The target is a GNAT superfamily N-acetyltransferase from Actinoplanes.

Target sequence: MEDLIQGGYVLTADPQRVDFTRVHRWLAEESYWAVGRSHDLVARSIDGSLPYSIFAGAEQVGFARAVTDGATFAWICDVFIDGTHRGRGLGKWLIDSILADLSERGVQRFLLATRDAQEVYRRSGFAELEGAHRFMEIDRRPTGNPILGRA

Starting minibinder: MKRQMTSAELREFQRRMDELSPEERRELAREKLAELEAHPELFEKSPFLRRAFLSYVEEEIAK

All structures and changes in binding here come from computation, and none has been measured.

In the binder's first helix, Leu10 rests against the target's His39 and Asp40. What does mutating Leu10 to Asn do?

The mutation is computed to be strongly unfavorable, and the starting design remains the current lead. The variant cannot be placed reliably on the target. A short, polar amide is probably a poor substitute for leucine's nonpolar surface.

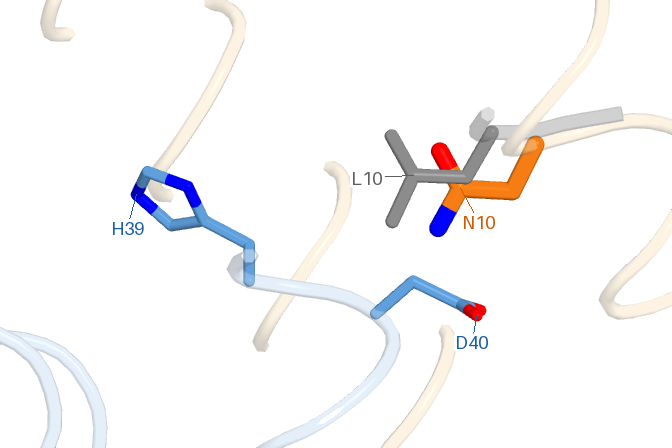
Leu10 to Asn beside target His39 and Asp40, with the old side chain gray, the new one orange and target residues blue. Throughout, dashed lines are the polar contacts of just the one model drawn; the discussion ignores those that don't recur across predictions.

Phe48, in the binder's third helix, touches target Pro15, Val18, Ala43, Ile46 and Asp47. How does Phe48 to Leu fare?

This step is computed to be strongly favorable and gives a new lead. Leu48 keeps target Ala43, Ile46 and Asp47, trading Pro15 and Val18 for Phe20. Binder Ser46 gains a hydrogen bond to target Asp47, while binder Arg51 and Ala52 lose contact with target Phe20 and His39, respectively. The smaller side chain may settle better into this largely nonpolar patch.

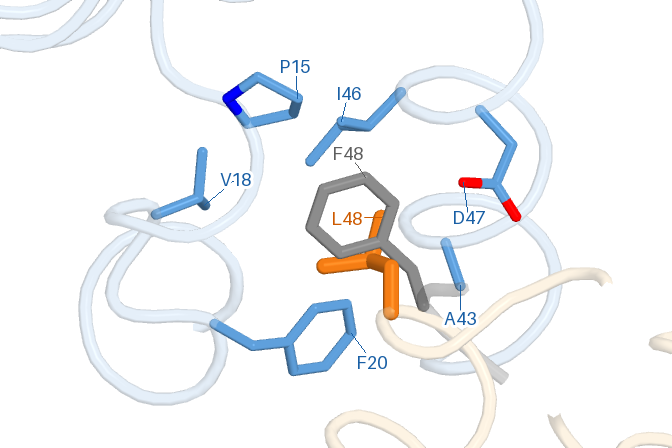
Phe48 to Leu among target Pro15, Val18, Phe20, Ala43, Ile46 and Asp47.

Binder Arg11, in the first helix, forms a salt bridge with target Asp40 near the like-charged Arg44. Binder Tyr56, in the third, leans on target His39. What follows from Arg11 to Phe together with Tyr56 to Ala?

The pair is computed to be highly unfavorable and is dropped. No dependable bound structure emerges. Losing the salt bridge or the ring against the histidine could each be responsible.

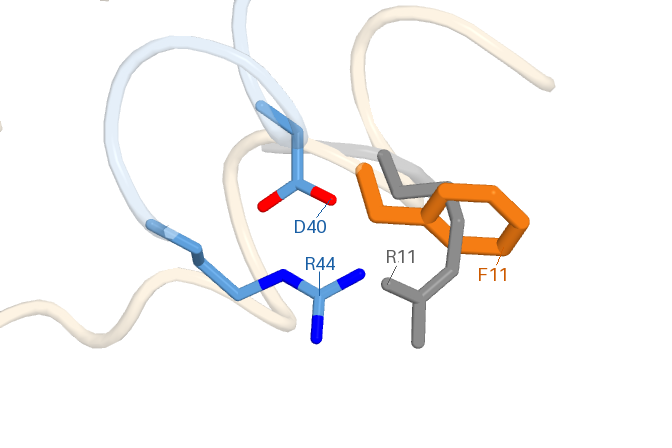
Arg11 to Phe with target Asp40 and Arg44.

With Leu48 in place, binder Leu10 still lies against target His39 and Asp40. What does Leu10 to Asn do in this background?

Again it is computed to be very unfavorable, and Leu10 stays. The binder's placement is uncertain once more, suggesting that the gain at position 48 cannot make up for lost nonpolar packing here.

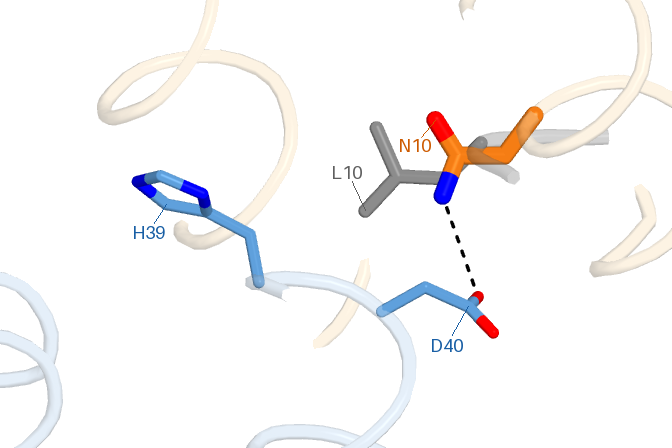
Leu10 to Asn next to target His39 and Asp40.

Ser7, in the binder's first helix, contacts target Arg44. What is the effect of Ser7 to Trp?

The effect is computed to be strongly unfavorable, so the current lead stands. Trp7 reaches target Ala43, Arg44 and Asp47, and binder Gln14 gains a hydrogen bond to the target's His39 backbone. However, binder Leu10 loses target His39, binder Leu48 loses target Phe20, and binder Ser46 no longer bonds to target Asp47. Accommodating the bulky indole may disturb the surrounding interface.

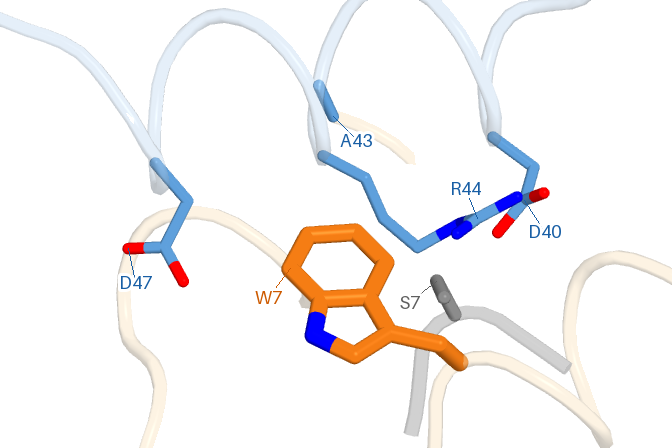
Ser7 to Trp with target Asp40, Ala43, Arg44 and Asp47.

What about Ser7 to Glu, at the same binder site beside target Arg44?

This is computed to be unfavorable and is set aside. Glu7 still touches Arg44 but sits near the target's negative Asp47, where repulsion plausibly outweighs any attraction to the arginine. Binder Gln14 gains a hydrogen bond to target Asp40, while binder Leu48 and Arg51 lose their packing against target Asp47 and Gln16, respectively.

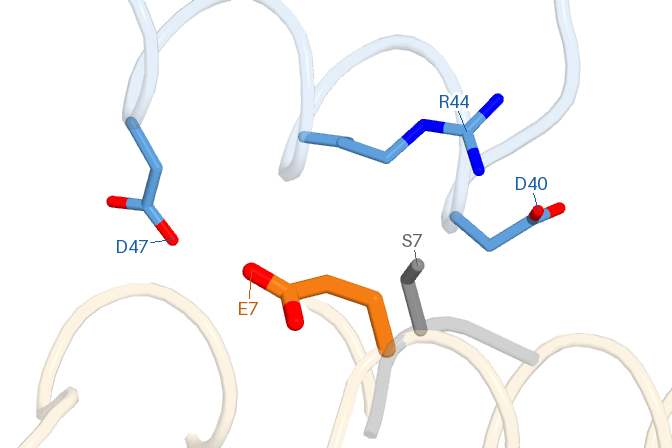
Ser7 to Glu with target Asp40, Arg44 and Asp47.

In the binder's first helix, Glu9 has no lasting target contact, and Gln14 only grazes target Ser38, His39 and Asp40. How do Glu9 to Asp and Gln14 to Glu fare together?

They are computed to be favorable, and both enter the current lead. Asp9 still makes no consistent contact. Glu14 hydrogen-bonds to the backbone of target His39 and Asp40, despite Asp40's like charge, and binder Glu59 now lies near target Glu29. A carboxylate is a good partner for backbone amides, which may explain the gain, although neither mutation is tested alone.

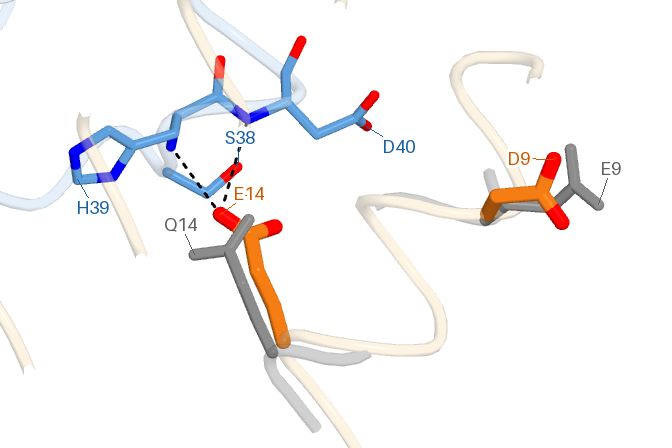
Gln14 to Glu and Glu9 to Asp, with target Ser38, His39 and Asp40.

Binder Ser7 touches target Arg44, and binder Glu14 holds the backbone of target His39 and Asp40. What happens with Ser7 to Thr plus Glu14 to Asp?

The combination is computed to be sharply unfavorable and is not kept. Thr7 preserves the Arg44 contact, but Asp14 has no stable hold on the target. Being one carbon shorter, it probably cannot reach the backbone, though the threonine may also contribute.

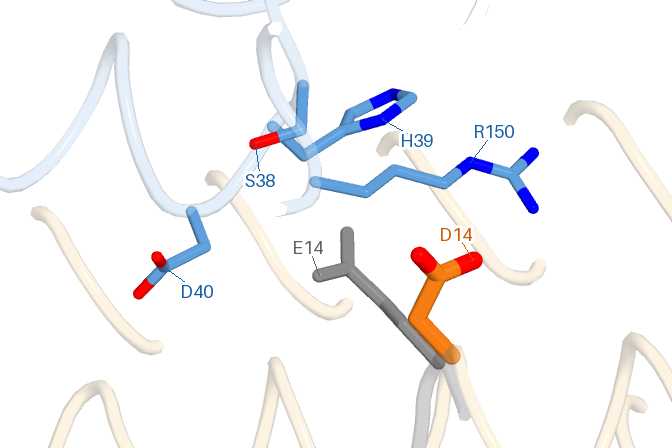
Glu14 to Asp with target Ser38, His39, Asp40 and Arg150.

How does the design respond to Leu10 to Phe, where the binder meets target His39 and Asp40?

The step is computed to be roughly neutral, and the current lead keeps leucine. Phe10 covers the same residues, and binder Ser7 gains hydrogen bonds to target Asp40 and Arg44 with no evident benefit. Another large nonpolar side chain seems to serve equally well.

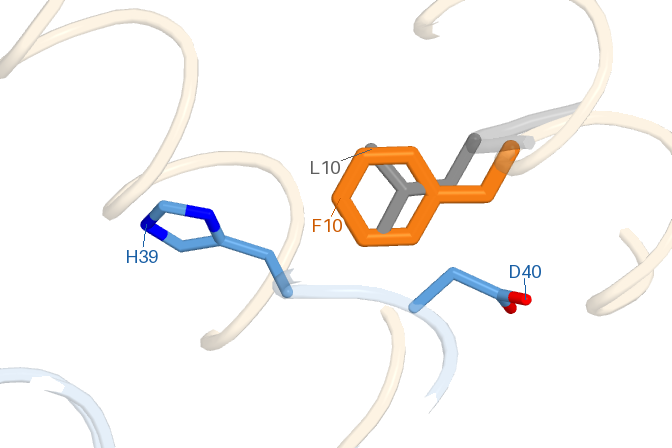
Leu10 to Phe beside target His39 and Asp40.

Glu59, in the binder's third helix, hydrogen-bonds to target His39 and lies near the like-charged target Glu29. What comes of Glu59 to Ile?

The exchange is computed to be unfavorable, leaving Glu59 in place. Ile59 only brushes His39, which now hydrogen-bonds to binder Ser55, and binder Glu14's charge is no longer close to target Asp40. Losing the glutamate's polar contact may cost more than relieving repulsion returns.

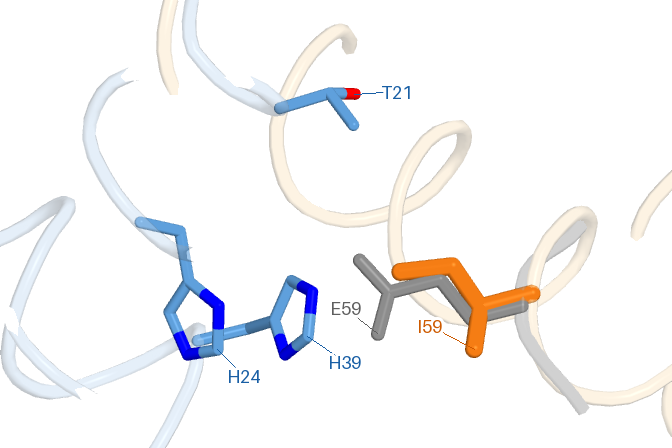
Glu59 to Ile with target Thr21, His24 and His39.

Binder Leu10 spans target His39 and Asp40. Does Leu10 to Val change the prediction?

Valine is computed to be unfavorable and is not adopted. It touches only Asp40, and binder Glu14 loses its bond to the target's His39 backbone. Nonpolar character alone appears insufficient without the length to reach the histidine.

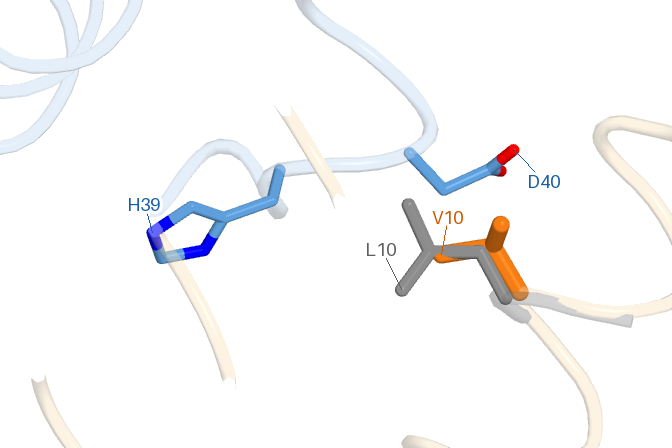
Leu10 to Val beside target His39 and Asp40.

In the binder's third helix, Arg51 hydrogen-bonds to the backbone of target Pro15, while Ser55 touches target Phe20 and bonds to target Thr21. What do Arg51 to Leu and Ser55 to Leu do?

Together they are computed to be strongly unfavorable, and the current lead is unchanged. The complex can no longer be modelled with confidence. Leucine side chains cannot make either hydrogen bond, a likely cause, but each mutation's share is unknown.

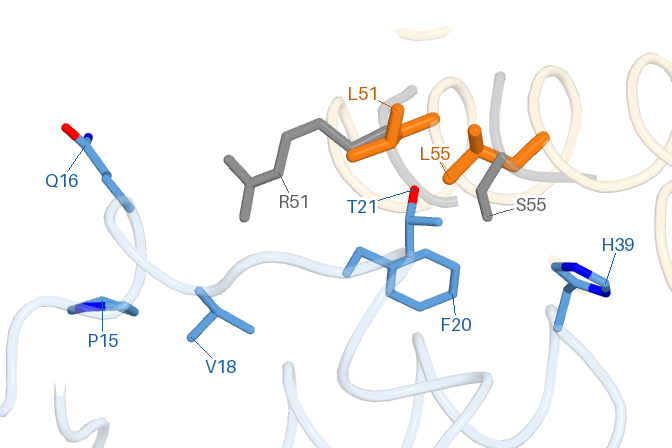
Arg51 to Leu and Ser55 to Leu, with target Pro15, Gln16, Val18, Phe20, Thr21 and His39.

In the current lead, Leu48 nestles against target Ala43 and Ile46. What is the result of Leu48 to Lys?

It is computed to be unfavorable by a wide margin, so leucine stays. No reliable binding arrangement is found. Burying a charged amine against these nonpolar residues is presumably too costly, even with target Asp47 nearby.

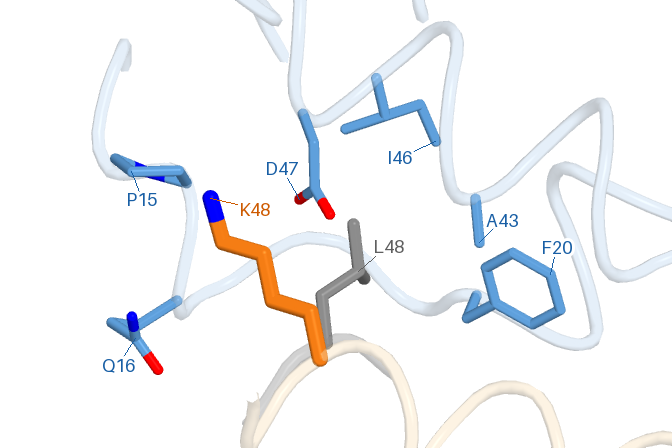
Leu48 to Lys among target Pro15, Gln16, Phe20, Ala43, Ile46 and Asp47.

Back at the binder's contact with target His39 and Asp40, how does Leu10 to Met compare?

Methionine is computed to make little difference, and Leu10 is retained. Met10 touches both residues, consistent with a site that accepts various nonpolar side chains of sufficient reach.

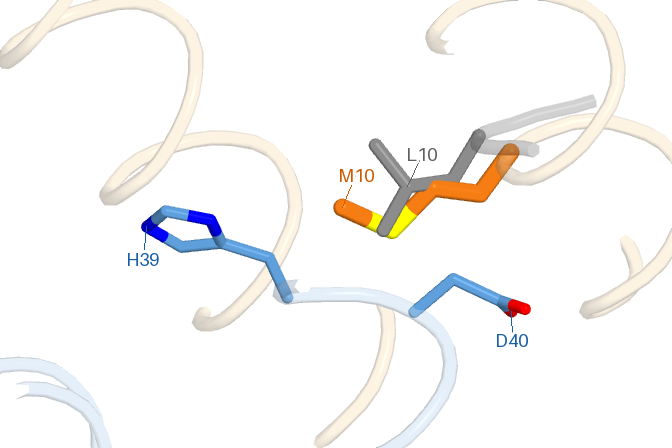
Leu10 to Met beside target His39 and Asp40.

Binder Glu14 bonds to the backbone of target His39 and Asp40, and binder Tyr56 lies against that histidine. What if Glu14 to Leu is combined with Tyr56 to Glu?

This step is computed to be highly unfavorable and is discarded. The bound structure is too uncertain to give contacts. The mutations remove both the carboxylate that held the backbone and the aromatic ring, and either loss could matter.

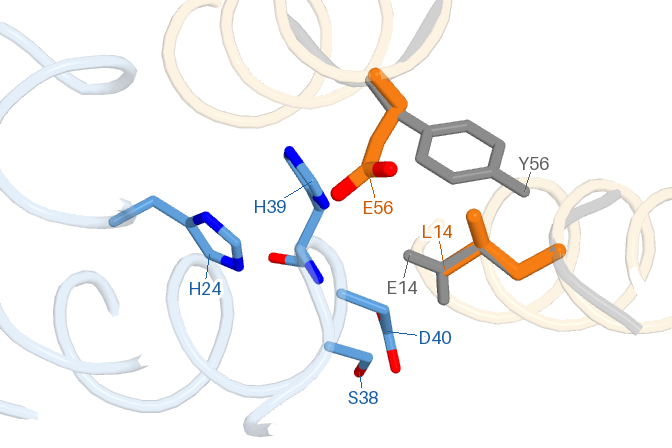
Glu14 to Leu and Tyr56 to Glu, overlaid on the earlier design's pose, with target His24, Ser38, His39 and Asp40.

Binder Arg11 pairs with target Asp40, while binder Tyr56 contacts target His39. Where do Arg11 to Met and Tyr56 to Phe leave the design?

The two are computed to be unfavorable, and neither is carried forward. Met11 still touches Asp40 and Phe56 still touches His39, but the salt bridge is gone, and binder Glu14's charge no longer sits near Asp40. The missing charge pair is a plausible cause, although the lost tyrosine hydroxyl cannot be excluded.

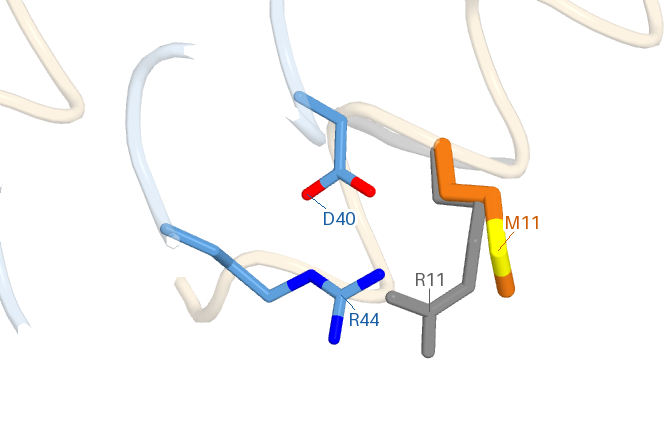
Arg11 to Met with target Asp40 and Arg44.

What does Leu48 to Tyr do where the binder meets target Ala43 and Ile46?

Tyrosine is computed to be strongly unfavorable, so the current lead holds. Tyr48 contacts target Pro15, Val18, Ile46 and Asp47 and bonds to the Pro15 backbone, but loses Ala43. These contacts resemble those of the original phenylalanine, suggesting that an aromatic ring fits less well than leucine, even with an added hydrogen bond.

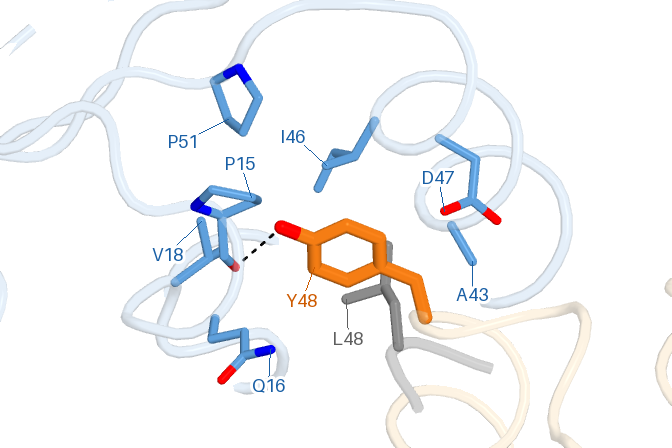
Leu48 to Tyr with target residues including Pro15, Val18, Ala43, Ile46 and Asp47.

Binder Ser7 still rests against target Arg44. How does Ser7 to Tyr fare?

The mutation is computed to be favorable and joins the current lead. Tyr7 lies against target Ala43, Arg44 and Asp47 and hydrogen-bonds to Asp47. Tryptophan reached the same residues in an earlier lead, so the difference may lie in tyrosine's hydroxyl and a slimmer ring that leaves neighboring contacts intact.

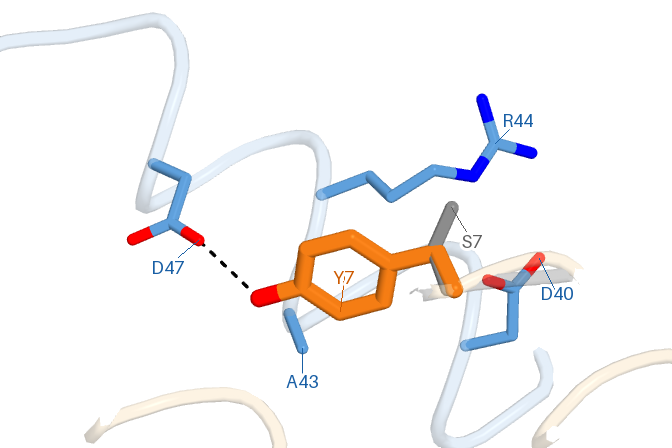
Ser7 to Tyr with target Asp40, Ala43, Arg44 and Asp47.

The best design overall carries Ser7 to Tyr, Glu9 to Asp, Gln14 to Glu and Phe48 to Leu. Together these are computed to be strongly favorable relative to the start, and the interface is predicted with confidence.

Final sequence: MKRQMTYADLREFERRMDELSPEERRELAREKLAELEAHPELFEKSPLLRRAFLSYVEEEIAK

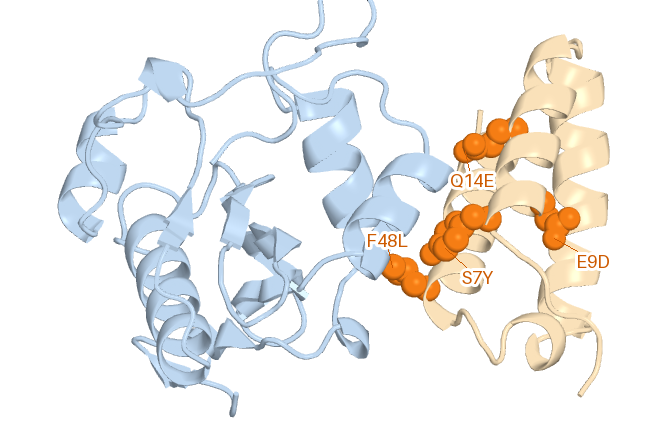
The whole final complex, with the target pale blue, the binder pale orange and side chains that differ from the start as orange spheres.

The predictions favor a binder whose first and third helices cover the target from His39 to Asp47 and from Pro15 to Thr21. On the binder's first helix, they prefer tyrosine at position 7, bonded to target Asp47, and leucine, methionine or phenylalanine at position 10, spanning target His39 and Asp40. They also support Arg11 for its salt bridge and Glu14 for its reach to the target backbone, though that evidence comes from paired mutations.

On the binder's third helix, they favor leucine at position 48, against target Phe20, Ala43 and Ile46. Glutamate is preferred to isoleucine at position 59, although its bond to target His39 is absent from the final model, leaving the reason uncertain. Paired mutations suggest keeping the binder's hydrogen-bonding Arg51 and Ser55 and its aromatic Tyr56.

Predicted binding suffers with tryptophan or glutamate at binder position 7, a short or polar residue at 10, and lysine, phenylalanine or tyrosine at 48. Added bulk or an extra hydrogen bond does not ensure a gain, and each side chain is best judged by how the whole interface accommodates it.